Biochemist: The target is a response regulatory domain-containing protein from unclassified Elusimicrobiota.

Target sequence: MAFFSTPKRLKPLILHIDDSEDVLMVTEVMLKQVGLDVIGSPRPDEMIPLAEKHGPDLILLDVLMPDVSGYIVCRRLKDNAKTKAIPVIMATSEDTVKDIEKALSYYGANEYIIKPFTVEKLKAKIAKFLTLPDS

Starting binder: MSEREAREFLRELERILERLEERLARGEEVPRAERRELKRSALEGYRRVPIPSRVLERLSAVMWGFVRAFREAERQERERRA

Computed backbone of the complex, before any changes:
């Protein structure tokens, strides 16, 4: 009975897709230190299988990847009934707000963050969608 | 475990990054195995120490420095092999 049981998980789970394993490494350190779990993958073709398998609470998705745009991957997530409810934050090294805002509206992404980012900025963006563990 | 231990870890990573940047500025090769070991060491240190938020921001900046340095090392390696 959901009323008397612990939520699905106490430590929210992030799925992070970025073709740079070094960015995956940095971000893992940040997420773990603020009390979040993360599954990282450098392969965009693993996005939907991993999202379906693990049911993450939020997806952090790189925009620019070889061979596939993160925006297209985001659109696929939002067109998939099993994954469409998962908030998606696009991680980009682009700093033009106009391009990012159009992409969010058109592809259905929920938010964006610009690399390189600080721990506080990453935490603030995630907090829009999740209740974070005690600091 | 302690704030002192966290600061020591950060200083160690800063020294490693500075040396790595100096090697790259000279065009010195930084082998893939060495880069892999640096990545492993950073993750292992992270698990051992709860890090105060002030130190954590400096750590994140150093870690982004490693991202930049590793990208440069790969670029130089490809130019040497081309």

Structural biologist: Every structure and every effect on binding here is a computed prediction, not a measurement.

Biochemist: What happens with the binder substitutions K39A and E57G?

Structural biologist: Lys39 forms a salt bridge with target Asp22 and touches Met25. Glu57 rests on target Val119 and hydrogen-bonds to the backbone there and at Glu120. The calculation disfavors the pair. Ala39 keeps only Met25, Gly57 has no stable contact, and the binder shifts. New salt bridges elsewhere apparently cannot make up for the losses.

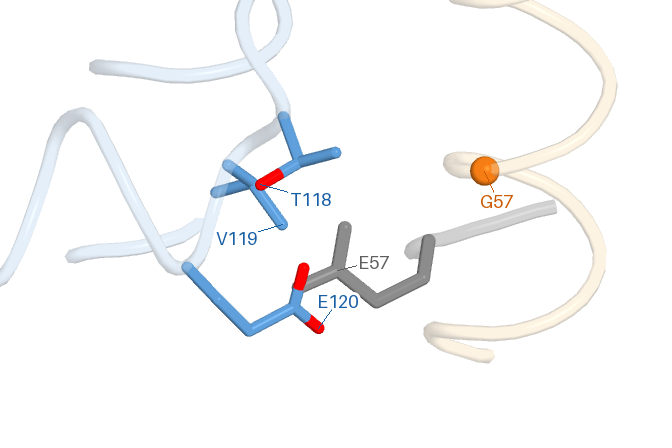
E57G near target Thr118, Val119 and Glu120, with the old side chain gray, the new residue orange and the target blue. Throughout, dashed lines are the polar contacts of just the one model drawn; some don't hold up in repeat predictions, and the text doesn't count them.

Biochemist: And L56K with F70L?

Structural biologist: Leu56 lies against target Gln33 and Val119, while Phe70 grazes Asp22. This variant is strongly disfavored. Lys56 hydrogen-bonds to Gln33 but leaves Val119, and binder Glu57 loses its bonds to the target backbone. That may be the cost, though neither substitution is isolated.

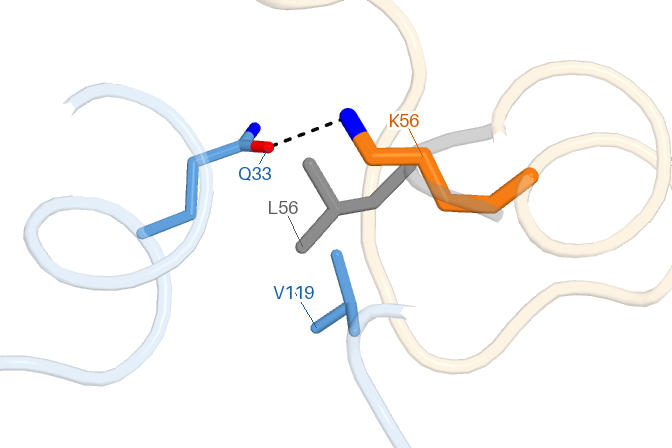
L56K beside target Gln33 and Val119.

Biochemist: What about Y46W with M63E?

Structural biologist: Tyr46 contacts target Val29 and Gln33, and Met63 covers Val26. The calculation strongly disfavors this and yields no reliable pose. A charge facing valine or an oversized ring could be responsible, but there are no contacts to judge by.

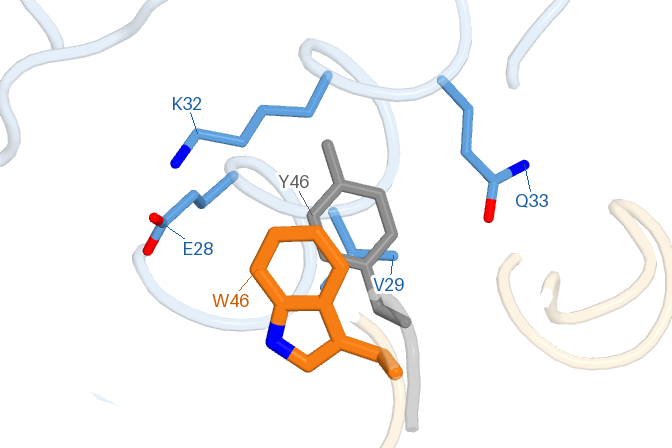
Y46W with target Glu28, Val29, Lys32 and Gln33.

Biochemist: What does S60F do?

Structural biologist: Ser60 only brushes target Met30 and Val119. The calculation is indifferent, so the parent sequence stays. Phe60 reaches a broad target patch including Val23, Val26, Met30 and Phe117, but the binder moves and its Ile51 and Glu57 lose contacts. Gains and losses may cancel.

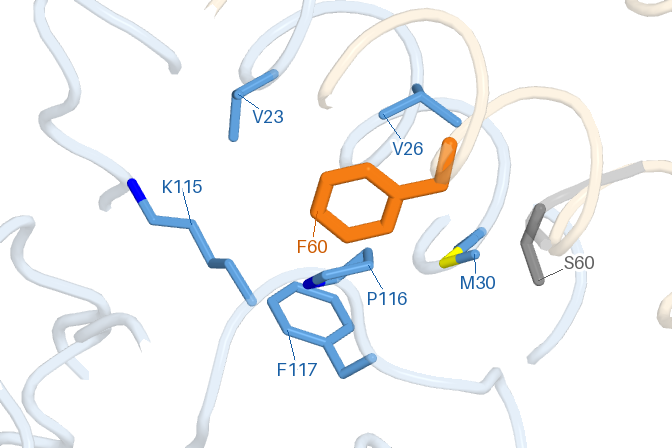
S60F, with the old binder overlaid on the new pose, among target Val23, Val26, Met30 and Phe117.

Biochemist: How about L43S and W64Y?

Structural biologist: Leu43 touches target Met25. Trp64 spans target Val23, Val26, Met30 and the Lys115 to Phe117 loop, hydrogen-bonding to the Phe117 backbone. The pair is heavily disfavored. In a shifted pose, Tyr64 keeps only Val23, Lys115 and Pro116, and Ser43 hardly reaches Met25. Lost nonpolar packing and the missing hydrogen bond probably both matter.

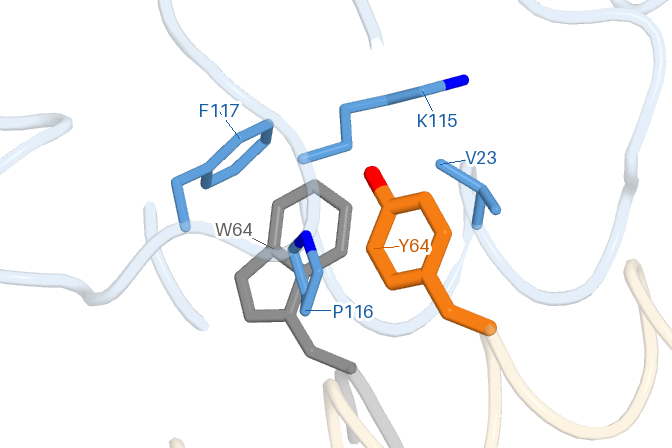
W64Y, with the old binder overlaid on the new pose, near target Val23, Lys115, Pro116 and Phe117.

Biochemist: And E57Y alone?

Structural biologist: Glu57 holds the target backbone at Val119 and Glu120, despite the latter's like charge. Tyrosine is disfavored by a wide margin. It just leans on target Thr118, suggesting that a ring cannot replace the carboxylate's hydrogen bonds.

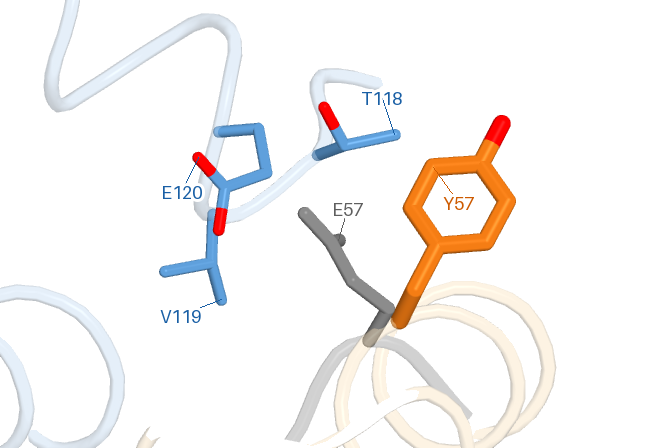
E57Y beside target Thr118, Val119 and Glu120.

Biochemist: What comes of R47D?

Structural biologist: Arg47, in the binder's second helix, has no lasting target contact. The calculation favors aspartate, which enters the parent sequence. Asp47 has no steady contact either. Binder Arg32 and Arg35 gain salt bridges to target Glu21 and Asp22, while binder Lys39, Leu43 and Tyr46 lose contacts. The effect seems indirect, and the contacts do not explain it.

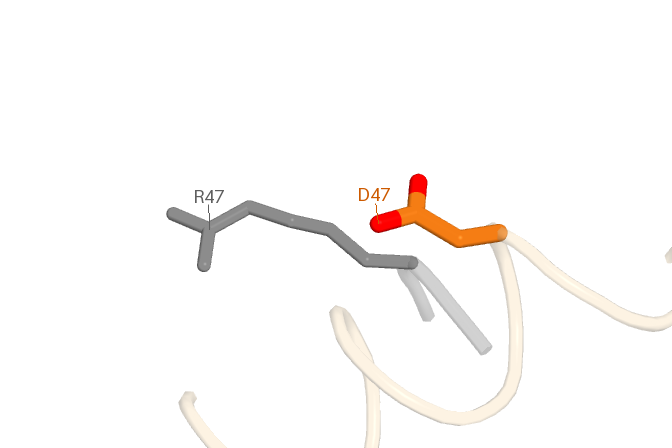
R47D, with the old binder overlaid on the new pose and no target residue near enough to draw.

Biochemist: And P52D with S60D?

Structural biologist: Pro52 sits in a loop with no stable target contact, and Ser60 skims target Val26, Met30 and Val119. This variant is favored, and both substitutions are kept. Asp52 stays unengaged, but Asp60 fits against target Met30, Thr118 and Val119, hydrogen-bonding to the Val119 backbone. The pose shifts, restoring the contacts of binder Lys39, Leu43 and Tyr46 in place of the arginine bridges. Asp60 plausibly anchors the third helix, though Asp52 may contribute.

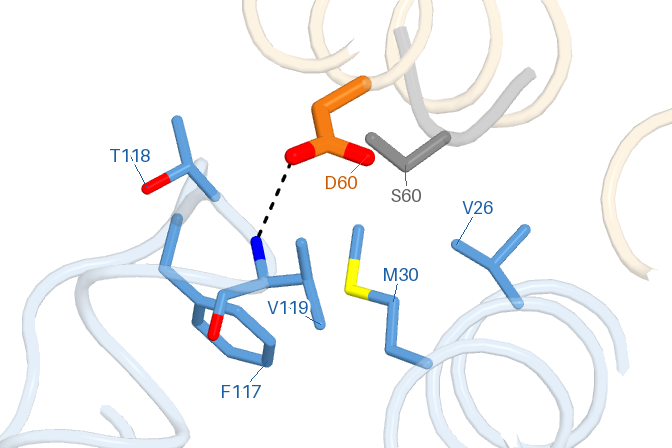
S60D among target Val26, Met30, Phe117, Thr118 and Val119.

Biochemist: What about L56D with F70H?

Structural biologist: Leu56 now rests on target Val119, and Phe70 on Asp22. The calculation strongly disfavors the change. His70 still meets Asp22, but Asp56 loses hold of the target. A short, charged side chain probably covers valine poorly, although histidine may share the blame.

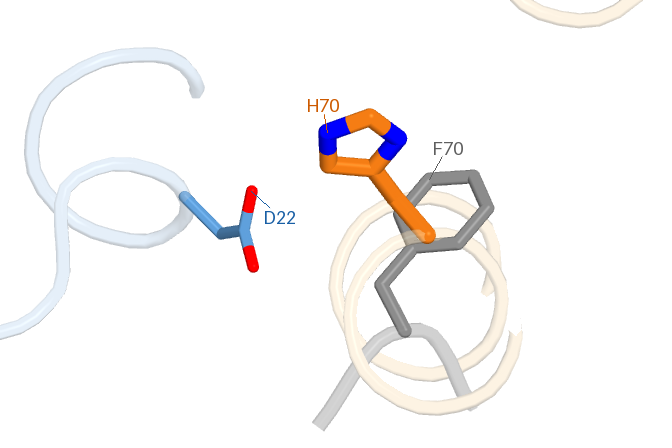
F70H next to target Asp22.

Biochemist: How does L43V with L56K fare?

Structural biologist: Leu43 touches target Met25 and Val29, and Leu56 touches Val119. The pair is favored and joins the parent sequence. Val43 keeps both contacts, Lys56 hydrogen-bonds to target Gln33 while staying on Val119, and binder Asp47's backbone also bonds to Gln33. Lysine's long stem and polar tip seem to suit this mixed surface. Its earlier variant had a different parent and companion substitution, so context apparently matters.

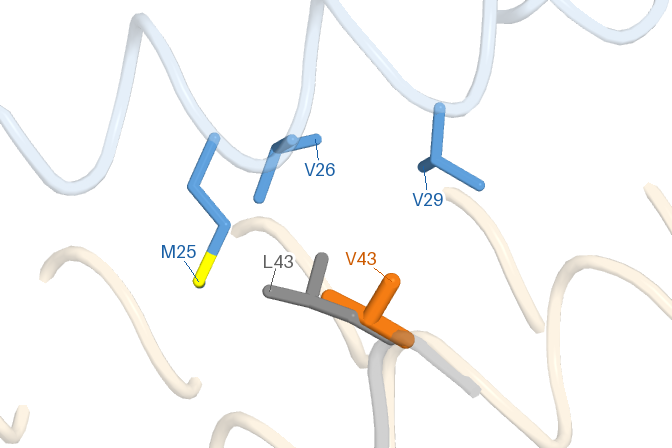
L43V facing target Met25, Val26 and Val29.

Biochemist: And E57H?

Structural biologist: Glu57 now only lies against target Thr118. The calculation has no real preference, so glutamate stays. His57 scarcely reaches Thr118. The position may matter less now that binder Asp60 bonds to the target backbone instead.

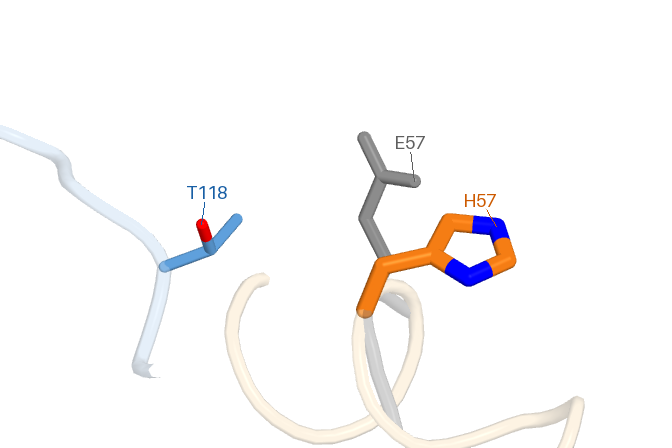
E57H beside target Thr118.

Biochemist: What do K39N and V67K do?

Structural biologist: Lys39 pairs with target Asp22 and touches Met25, and Val67 also meets Asp22. Together the substitutions are strongly disfavored. Asn39 makes only a hydrogen bond to Asp22, Lys67 lies on target Val23, and binder Val43 loses Met25. Giving up a salt bridge and putting charge beside valine could each hurt.

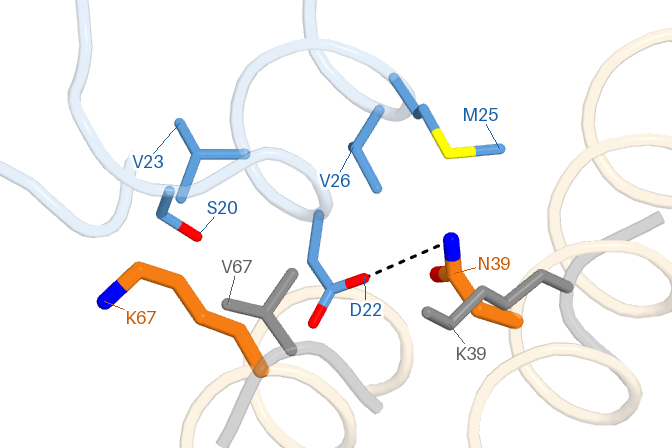
V67K and K39N around target Asp22, Val23 and Met25.

Biochemist: What about E74D?

Structural biologist: Glu74 sits near the like-charged target Asp22. The variant is neither favored nor disfavored, and is not kept. Asp74 remains close to that charge, so any repulsion presumably persists.

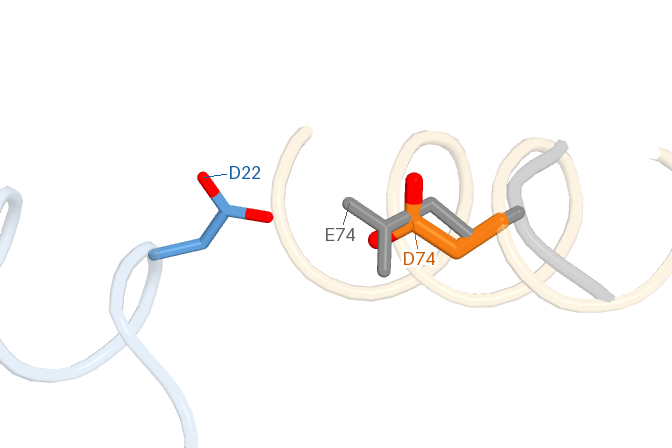
E74D near target Asp22.

Biochemist: And I51G with K56R?

Structural biologist: Ile51, in the loop, and Lys56 both touch target Val119, and the lysine bonds to Gln33. The calculation disfavors this variant. Gly51 merely grazes Gln33, while Arg56 touches Gln33 and Val119 without the hydrogen bond. Lost packing or a more flexible loop may contribute.

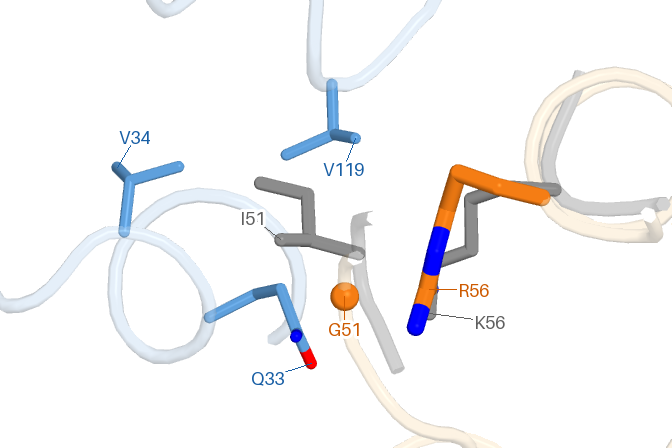
K56R and I51G with target Gln33, Val34 and Val119.

Biochemist: How about I51L with M63G?

Structural biologist: Ile51 contacts target Val119, and Met63 covers Val26. The pair comes out disfavored. Leu51 adds contacts with target Gln33 and Val34, but Gly63 hardly reaches Val26. Glycine removes packing and tends to weaken helices, making it the likelier, though unproven, cause.

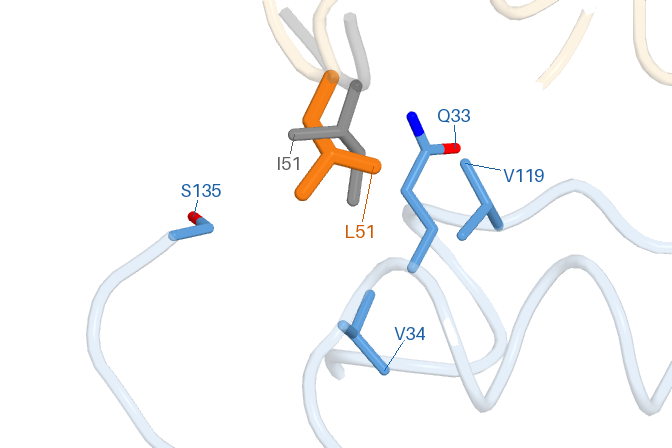
I51L among target Gln33, Val34, Val119 and Ser135.

Biochemist: What happens with Y46W and D60N?

Structural biologist: Tyr46 lies across target Val29, Met30 and Gln33. Asp60 touches target Met30, Thr118 and Val119 and bonds to the Val119 backbone. The calculation disfavors this sharply. Trp46 retains only Val29, and Asn60 only Met30. Asparagine may be a poorer hydrogen-bond acceptor here, but both variants containing Trp46 fare badly, so either could be responsible.

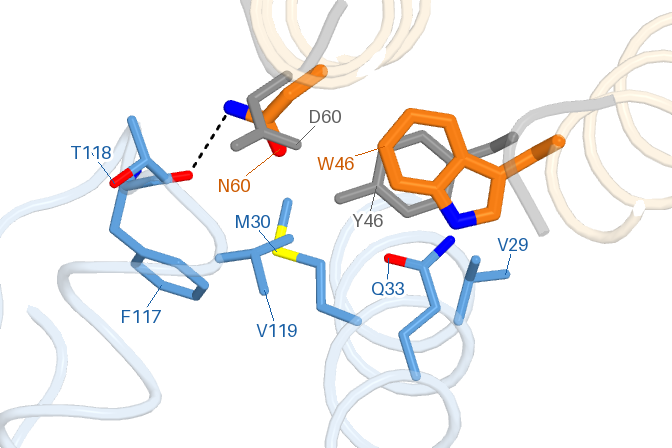
Y46W and D60N with target Val29, Met30, Gln33, Thr118 and Val119.

Biochemist: And K56R with E57W?

Structural biologist: Lys56 engages target Gln33 and Val119, and Glu57 touches Thr118. This variant is disfavored. Arg56 preserves lysine's contacts, but Trp57 finds no stable partner, and binder Val49's backbone loses its bond to Gln33. Those losses may explain it, though the substitutions cannot be separated.

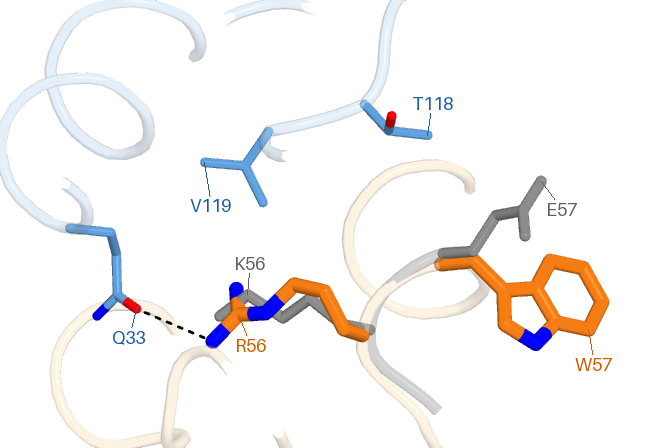
K56R and E57W near target Gln33, Thr118 and Val119.

Biochemist: Which design is best overall?

Structural biologist: The one carrying L43V, R47D, P52D, L56K and S60D. The calculation strongly favors it over the start and predicts its interface with confidence.

Final binder: MSEREAREFLRELERILERLEERLARGEEVPRAERRELKRSAVEGYDRVPIDSRVKERLDAVMWGFVRAFREAERQERERRA

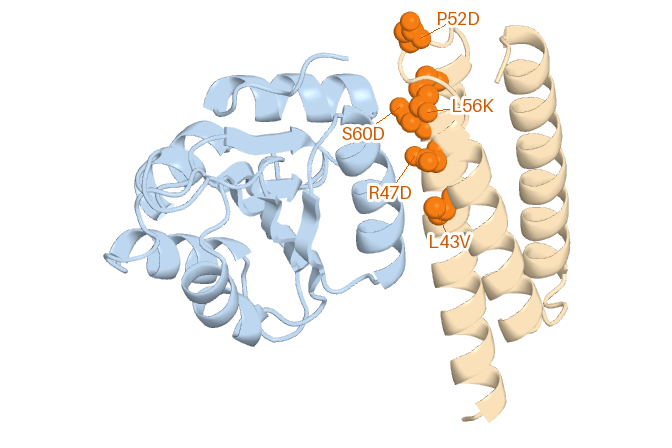
The final complex, with the target pale blue, the binder pale orange and side chains that differ from the start as orange spheres.

Biochemist: So what does this target want from a binder?

Structural biologist: The predictions favor nonpolar cover for the target helix: binder Val43 on Met25 and Val29, Tyr46 on Val29 and Met30, and Met63 on Val26. Binder Trp64 reaches from target Val23 to the loop around Phe117 and hydrogen-bonds to its backbone, while binder Ile51 covers target Val119.

Around that core, they favor well-placed polar groups: binder Lys39 paired with target Asp22, binder Asp60 bonded to the target's Val119 backbone, and binder Lys56 bonded to target Gln33, provided it also stays on Val119. The binder's backbone at 47 and 49 holds Gln33 too.

They disfavor variants with glycine at binder position 51 or 63, tryptophan at 46, a smaller ring at 64, aspartate at 56, or charge at 63 or 67, as well as those giving up the hydrogen bonds to the target loop. Most of these lessons come from paired substitutions, so the pattern is firmer than the verdict on any one residue.